User: A glutamate in an acid-rich loop stands out in the site on this target, a DUF6894 family protein from Bradyrhizobium. How does the starting nanobody meet it?

Target: MEHAARLGILELMPKYFFHVHSAKPSHDEVGEDLPDDETAWRAATRLVGEVMRDINGKFRPGQDWSLEVTNEARKPIYFITIGSRKLA

Starting nanobody: QVQLVESGGGLVQPGGSLRLSCAASGFGFVILYMGWYRQAPGKQRELVARFTFYVGPSYADSVKGRFTISGDNAKNTVYLQMNSLKPEDTAVYYCNAYVFYLDGPPDSDDYWGQGTQVTVSS

Co-folded model of the target and the binder:
């Protein structure tokens, strides 16, 4: 308890922004407070996984989309591209 | 399209509690996150809490420790448990959902509920 309280007082959590890109630009203006880039990467892969599960074949092959993660300085640090196509 | 249905607002005394709920209905979308914003008269709308299925809950500093946002297993409903309410929490509370449309080219947009009044007064 006291150790956790000290960490909460003394540490500022960086903010990460998760931008889903598709037919039009989108941007996450709220962001998520995460302790480090590794945690942001795990969240990014979870986001993509949940979207792919929920799509369940509803979008057409060839309709690409991507996830861009930016840090607090708005610098891109991760990029995941989802592409697909129908082969004859 | 997406429709957001809010409930749970009302009049409560200082120190009291309320539970807001918001259910998203419709077809052909995936919800990326849901949240609650509020707007008091003469003020700008502000984020209160957000729930994402990839990180979990987050809160504005003014409500941390008093409010709890949660989502259900279906991911289409979000709740806001508001405890230790103060007069400054008086506002219209709006449900928000950010959705990824799947019908045609992938696209995303924000959707908003009609708002529910929360009044904290003696």
């Amino acid at each position: 308890m006291e150790h956790a309280a000290r960490l909460g007082i003394l540490e500022l959590m960086p903010k990460y922004f998760f931008h889903v890109h598709s037919a039009k630009p989108s941007h996450d203006e709220v962001g998520e407070d995460l302790p480090d880039d590794e945690t942001a990467w795990r969240a990014a892969t979870r986001l993509v996984g949940e979207v792919m599960r929920d799509i369940n074949g509803k979008f057409r092959p060839g309709q690409d989309w991507s996830l861009e993660v930016t840090n607090e300085a708005r610098k891109p640090i991760y990029f995941i591209t989802i592409g697909s196509r129908k082969l004859a | 399209q997406v429709q957001l249905v809010e409930s749970g607002g009302g009049l409560v005394q200082p120190g009291g509690s309320l539970r807001l709920s918001c259910a998203a209905s419709g077809f052909g979308f995936v919800i990326l996150y849901m949240g609650w914003y509020r707007q008091a008269p003469g003020k700008q709308r502000e984020l209160v809490a957000r729930f994402t299925f990839y990180v979990g809950p987050s809160y504005a500093d003014s409500v941390k420790g008093r409010f709890t946002i949660s989502g259900d297993n279906a991911k289409n409903t979000v709740y806001l448990q508001m405890n230790s309410l103060k007069p400054e929490d008086t506002a219209v509370y709006y449900c928000n959902a950010y959705v990824f449309y799947l019908d045609g080219p992938p696209d995303s947009d924000d959707y908003w509920g009609q708002g529910t009044q929360v009044t904290v007064s003696s």

Advisor: Every effect described here rests on a model's rating of a predicted interface, so structures and outcomes alike are computed, not measured. With each chain numbered sequentially, that glutamate is target E32. It and target D28 form salt bridges with binder R50. Elsewhere, binder Y54, F100 and L102 rest on largely nonpolar parts of the target.

User: What happens in the trial of S58->D + L102->H + G104->F + D107->T?

Advisor: It is predicted to impair binding severely. In CDR3, binder L102 lay against target I55 and K58, the G104 backbone hydrogen-bonded to target Q63, and D107 touched target K24. S58 in CDR2 grazed target E32. The variant cannot be placed reliably, and no single replacement can be blamed.

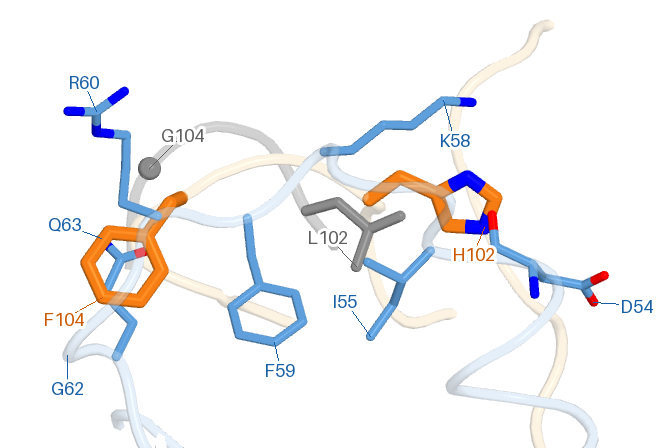
G104->F and L102->H on the earlier pose near target I55, K58 and Q63, with old side chains gray, new ones orange and target residues blue. Throughout, dashed lines are the polar contacts of just the one model drawn; the text counts only contacts that most of the models share.

User: And Y54->E, in CDR2?

Advisor: It comes out far behind in the prediction. The tyrosine lay against target F18, R46 and L47, while the variant has no dependable pose. A carboxylate is probably unwelcome so close to target E32 and E50.

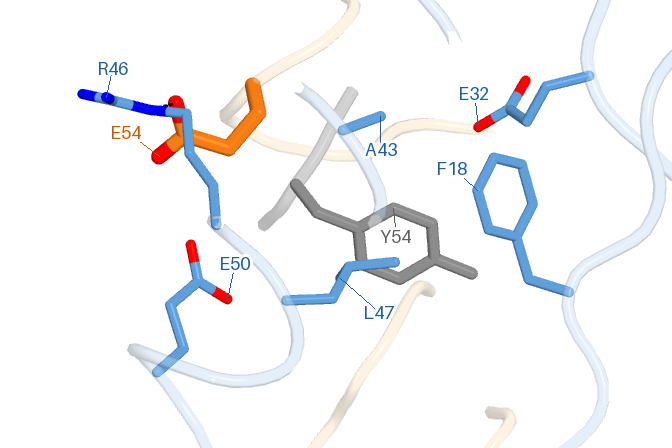
Y54->E beside target F18, E32, R46, L47 and E50.

User: What about F100->G, in CDR3?

Advisor: This is a much poorer predicted binder. The ring nestled among target V20, S22, V51 and W65, and without it no convincing complex emerges. Glycine likely leaves that nonpolar patch uncovered and loosens the loop.

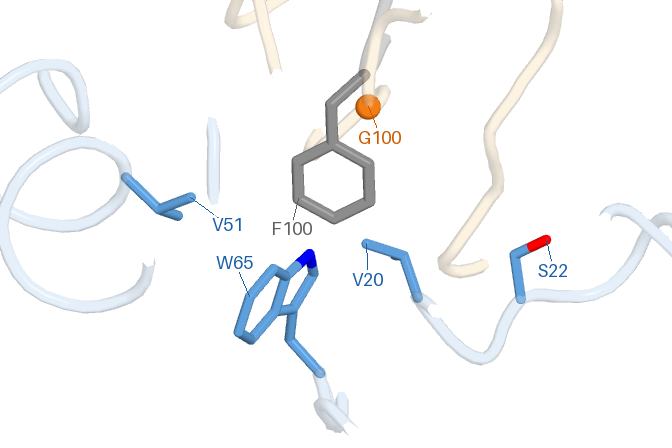
F100->G among target V20, S22, V51 and W65.

User: How does F53->H + V55->M + D107->R + D109->Q fare?

Advisor: Predicted binding is greatly diminished. In CDR2, binder F53 skimmed target R46 and E50, and V55 sat against target E32 and L34. In CDR3, D107 touched target K24, while D109 had no lasting partner. Arginine near that lysine could be repelled, but the new pose is too uncertain to identify a cause.

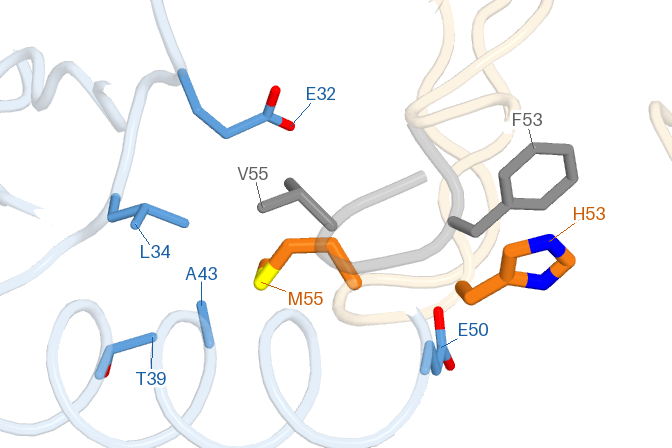
V55->M and F53->H near target E32, L34 and E50.

User: What does P106->E do in CDR3?

Advisor: It is predicted to improve binding, and the variant becomes the current lead. The proline touched target S22 and Q63 and made a backbone hydrogen bond to S22, whereas the glutamate has no persistent contact. Binder L102 gains packing against target W65, but hydrogen bonds from binder Y98 to target S26 and binder G104 to target Q63 disappear. These contacts do not readily explain the gain.

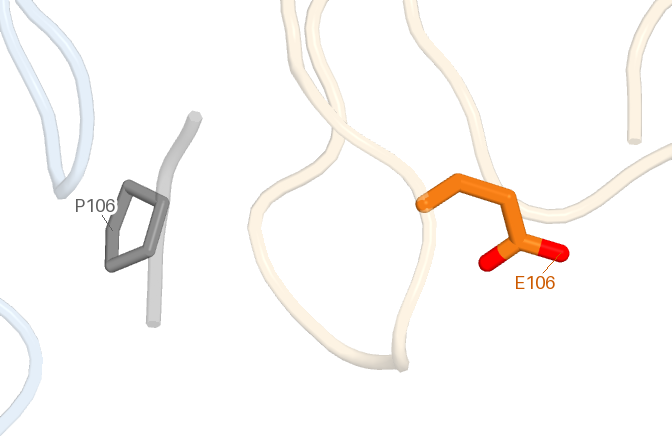
P106->E with the old binder laid onto the new pose and no target residue close enough to draw.

User: With E106 carried forward, what about V30->S + Y54->H + F100->Y + D109->S?

Advisor: That trial falls far behind the current lead in the prediction. Binder V30, in CDR1, leaned on target D54 and I55. Binder Y54 and F100 covered the patches around target L47 and V20, and binder D109 was free. No reliable pose remains. Making several packing residues more polar may be costly, though their effects cannot be separated.

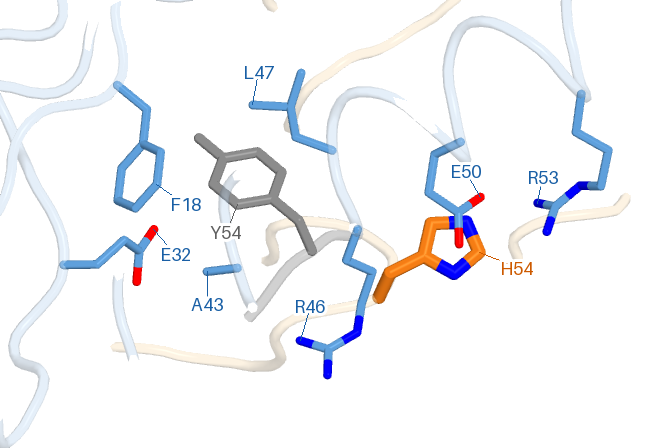
Y54->H on the earlier pose, near target F18, R46 and L47.

User: And V55->K, in CDR2?

Advisor: It is predicted to diminish binding sharply. Valine fitted against target E32 and L34, but lysine only brushes them and D33. Binder R50 loses its salt bridge to target D28 and binder Y54 leaves target F18, although new contacts appear, including a hydrogen bond from binder Y33 to target D28. Nearby acids apparently do not make a long, positive side chain suitable here.

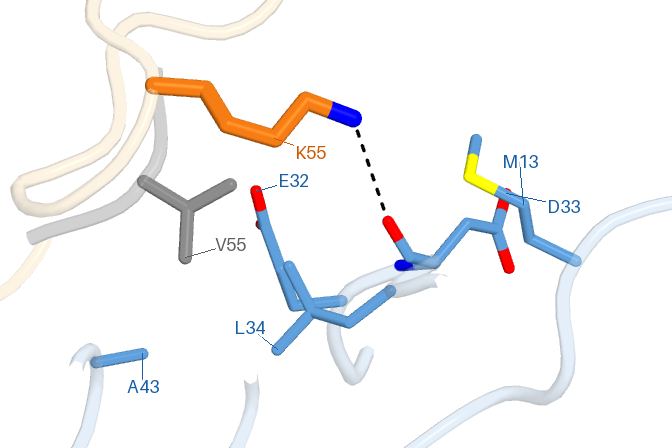
V55->K beside target E32, D33 and L34.

User: What comes of Y33->R + F53->R + Y54->G + Y98->R?

Advisor: This is a far better predicted binder and becomes the current lead. In CDR1, Y33 had no stable contact, while R33 forms salt bridges with target D28 and E32 and lies against target V30. In CDR2, R53 turns a glancing touch into salt bridges with target E50 and D54. Binder G54 gives up the ring's packing but keeps the backbone hydrogen bond to target R46. In CDR3, Y98 rested on target S26, whereas R98 pairs with target D28 and hydrogen-bonds to target S26 and the F18 backbone. Binder R50 lets go of target D28. Matching the acidic surface plausibly drives the gain, though this trial isolates no replacement.

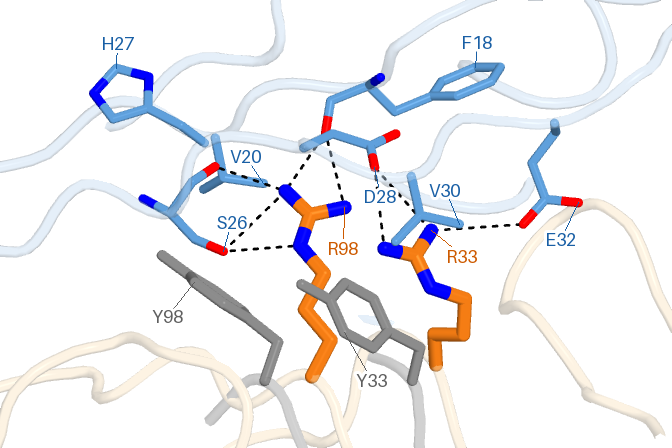
Y98->R and Y33->R near target F18, S26, D28, V30 and E32.

User: Building on that, how does L32->F + R33->K + F100->L + L102->D do?

Advisor: It is predicted to impair binding heavily. Binder L32, in CDR1, and F100 both met target V20, binder R33 held the acidic loop, and binder L102 lay against target I55, K58 and F59. The variant has no trustworthy placement. Burying aspartate against nonpolar residues could hurt, as could reshaping the fit around target V20.

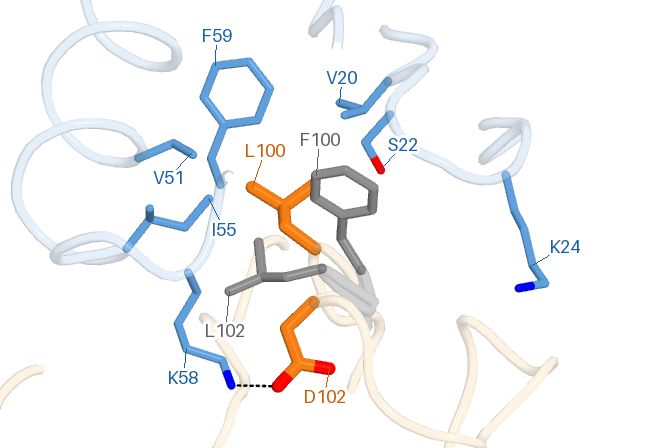
L102->D and F100->L near target V20, S22, I55, K58 and F59.

User: What about R53->F alone?

Advisor: Restoring phenylalanine puts the design far behind in the prediction. The salt bridges to target E50 and D54 vanish, the ring hardly reaches target L47 and E50, and binder L102 slips off target I55. This isolates binder R53 as important to the current lead, most likely because its charge complements the acidic face of the helix.

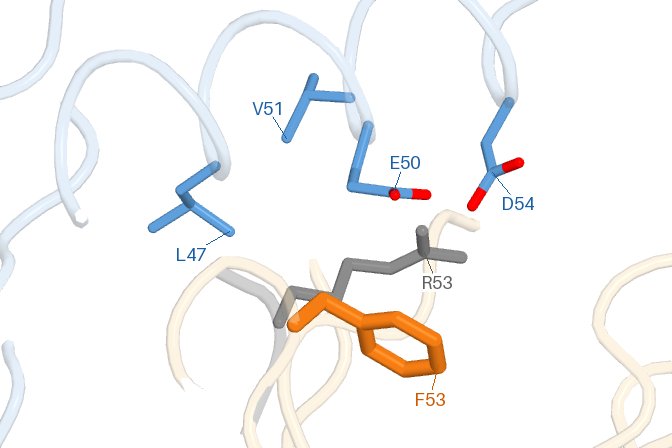
R53->F beside target L47, E50, V51 and D54.

User: And R50->Y + R53->S + V55->R + S108->W?

Advisor: The result is a much poorer predicted binder. In CDR2, R50 bonded to target E32 and the G31 backbone, R53 paired with target E50 and D54, and V55 touched target E32. In CDR3, S108 met target S26 and the K24 backbone. No credible pose is found. Lost charge pairing is a reasonable suspect, though the added bulk may also matter.

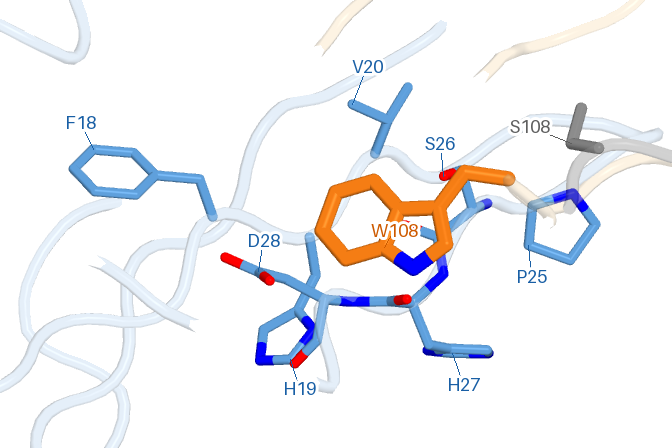
S108->W on the earlier pose, near target P25, S26 and H27.

User: How does R33->V + G54->D + R98->T + G104->Y turn out?

Advisor: It is predicted to diminish binding greatly, and the nanobody docks differently. Binder V33 and T98 sit against target E50, whereas the arginines engaged target D28. Binder D54 trades a backbone bond with target R46 for one with target S26 and lies near the like-charged target D28. Binder Y104 loses glycine's backbone bond to target K24. Removing positive charge while adding an acid probably undoes the match with the loop.

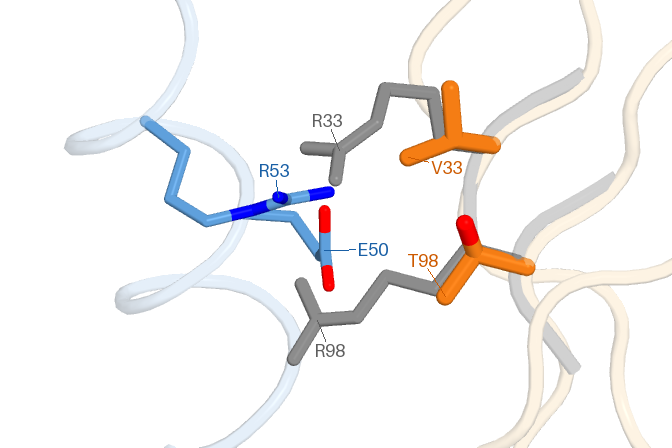
R98->T and R33->V near target E50 and R53, with the old binder laid onto the new pose.

User: What does P105->S do in CDR3?

Advisor: Predicted binding is about the same, so the current lead stays. Proline's backbone hydrogen bond to target K24 goes, serine finds no regular partner, and binder R98 loses its salt bridge to target D28. Neither contact seems essential.

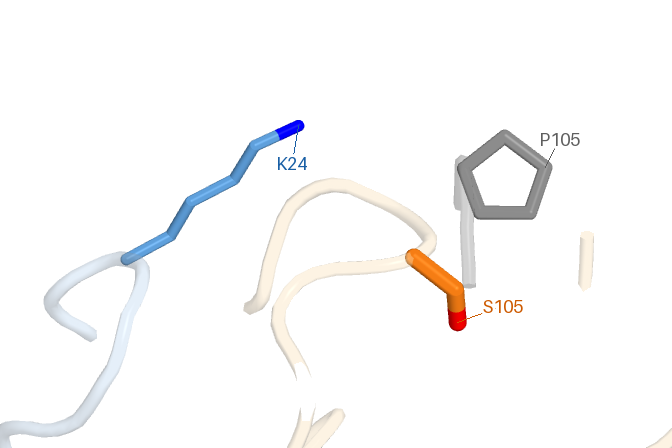
P105->S beside target K24.

User: And R98->H?

Advisor: It comes out roughly level in the prediction and is not kept. Histidine gives up the salt bridge to target D28 and the bond to the target F18 backbone, but hydrogen-bonds to target S26 and the H27 backbone. Binder V99 and D109 gain contacts along the same stretch. Hydrogen bonding may therefore serve here as well as a full charge.

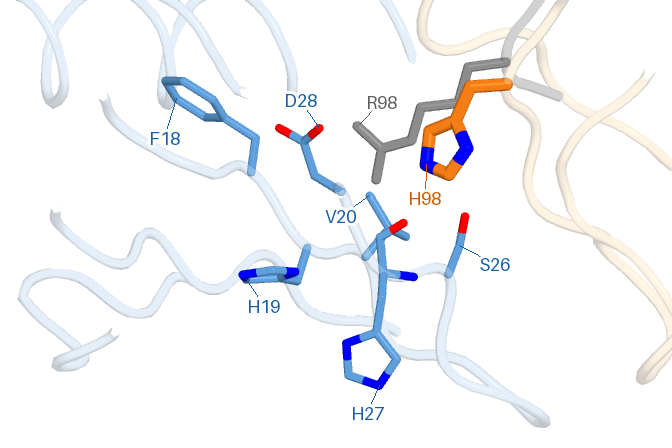
R98->H near target F18, S26, H27 and D28.

User: What about D107->G?

Advisor: Predicted binding is essentially unchanged, and the current lead stands. Aspartate only grazed target K24, while glycine makes a backbone hydrogen bond to it. Binder Y101 and D109 gain bonds to target S22 and S26, but binder R98 loses its salt bridge and binder S108 its packing. The aspartate side chain looks dispensable.

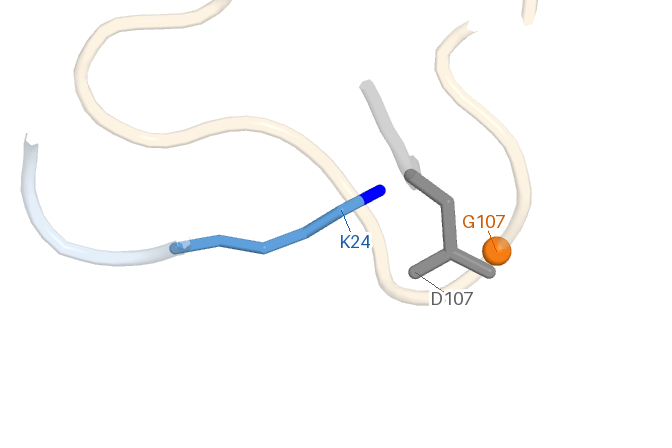
D107->G beside target K24.

User: How does R33->K fare by itself?

Advisor: It is a poorer predicted binder. Lysine keeps the salt bridges to target D28 and E32 and adds a hydrogen bond to the target G31 backbone, but it lacks arginine's packing against target V30. Charge alone seems insufficient, perhaps because the flat guanidinium group also supplies a better fit.

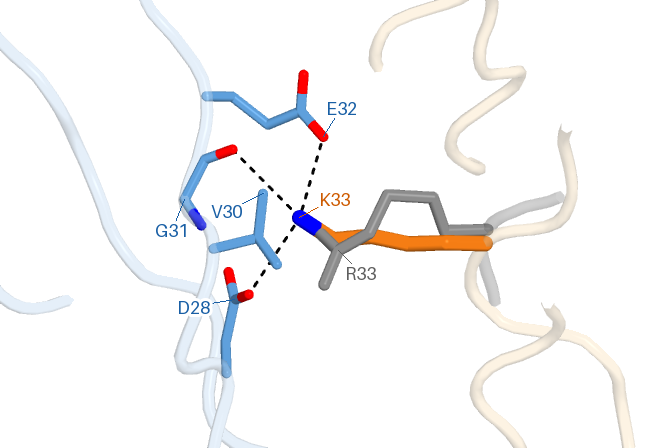
R33->K among target D28, V30, G31 and E32.

User: And L32->I + R33->K + T52->R + L102->V?

Advisor: This trial comes out far behind in the prediction. Binder L32 met target V20, R33 paired with target D28 and E32, T52 in CDR2 hydrogen-bonded to target E32, and L102 covered target I55, K58 and F59. The new arrangement is unresolved. Lysine alone costs less, so the other replacements probably contribute, perhaps through crowding or altered branching.

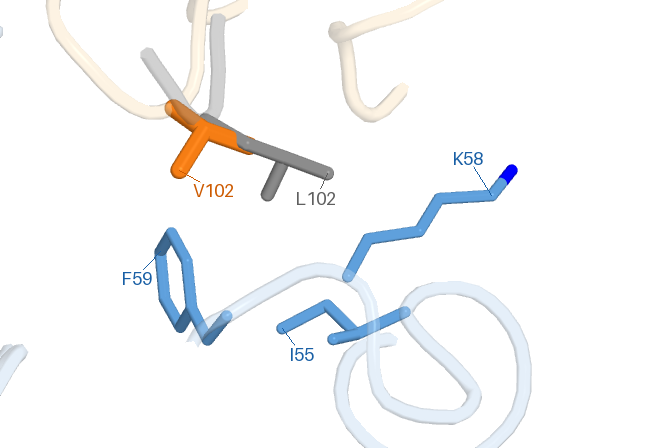
L102->V on the earlier pose, near target I55, K58 and F59.

User: Which design is best overall?

Advisor: It is the one carrying Y33->R + F53->R + Y54->G + Y98->R + P106->E, a far better predicted binder than the start, with a confidently modelled interface.

Its sequence: QVQLVESGGGLVQPGGSLRLSCAASGFGFVILRMGWYRQAPGKQRELVARFTRGVGPSYADSVKGRFTISGDNAKNTVYLQMNSLKPEDTAVYYCNARVFYLDGPEDSDDYWGQGTQVTVSS

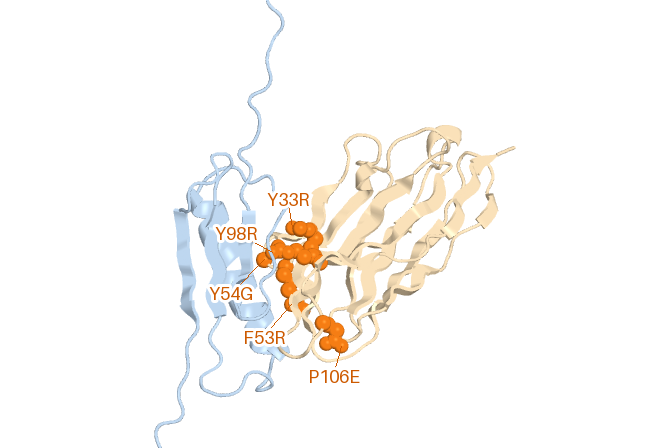
The whole final complex, with the target pale blue, the binder pale orange and side chains that differ from the start as orange spheres.

User: What does this target want from a binder?

Advisor: The predictions favor well-placed arginines against its acidic patches: binder R33 at target D28 and E32, and binder R53 at target E50 and D54. Single replacements support both. Binder R50 and T52 also engage target E32, though neither is tested alone.

They also favor nonpolar cover, with binder F100 and L32 over target V20 and binder L102 against target I55 and F59. The evidence is most direct for F100. At binder position 55, compact valine is preferred to lysine, while position 98 accepts arginine or histidine, either hydrogen-bonding to target S26. Glutamate is favored over proline at 106 for unclear reasons, and 105 and 107 tolerate serine and glycine.

The predictions argue against an acid at binder position 54, lysine at 33 or 55, phenylalanine in place of R53, and stripping the side chain from F100.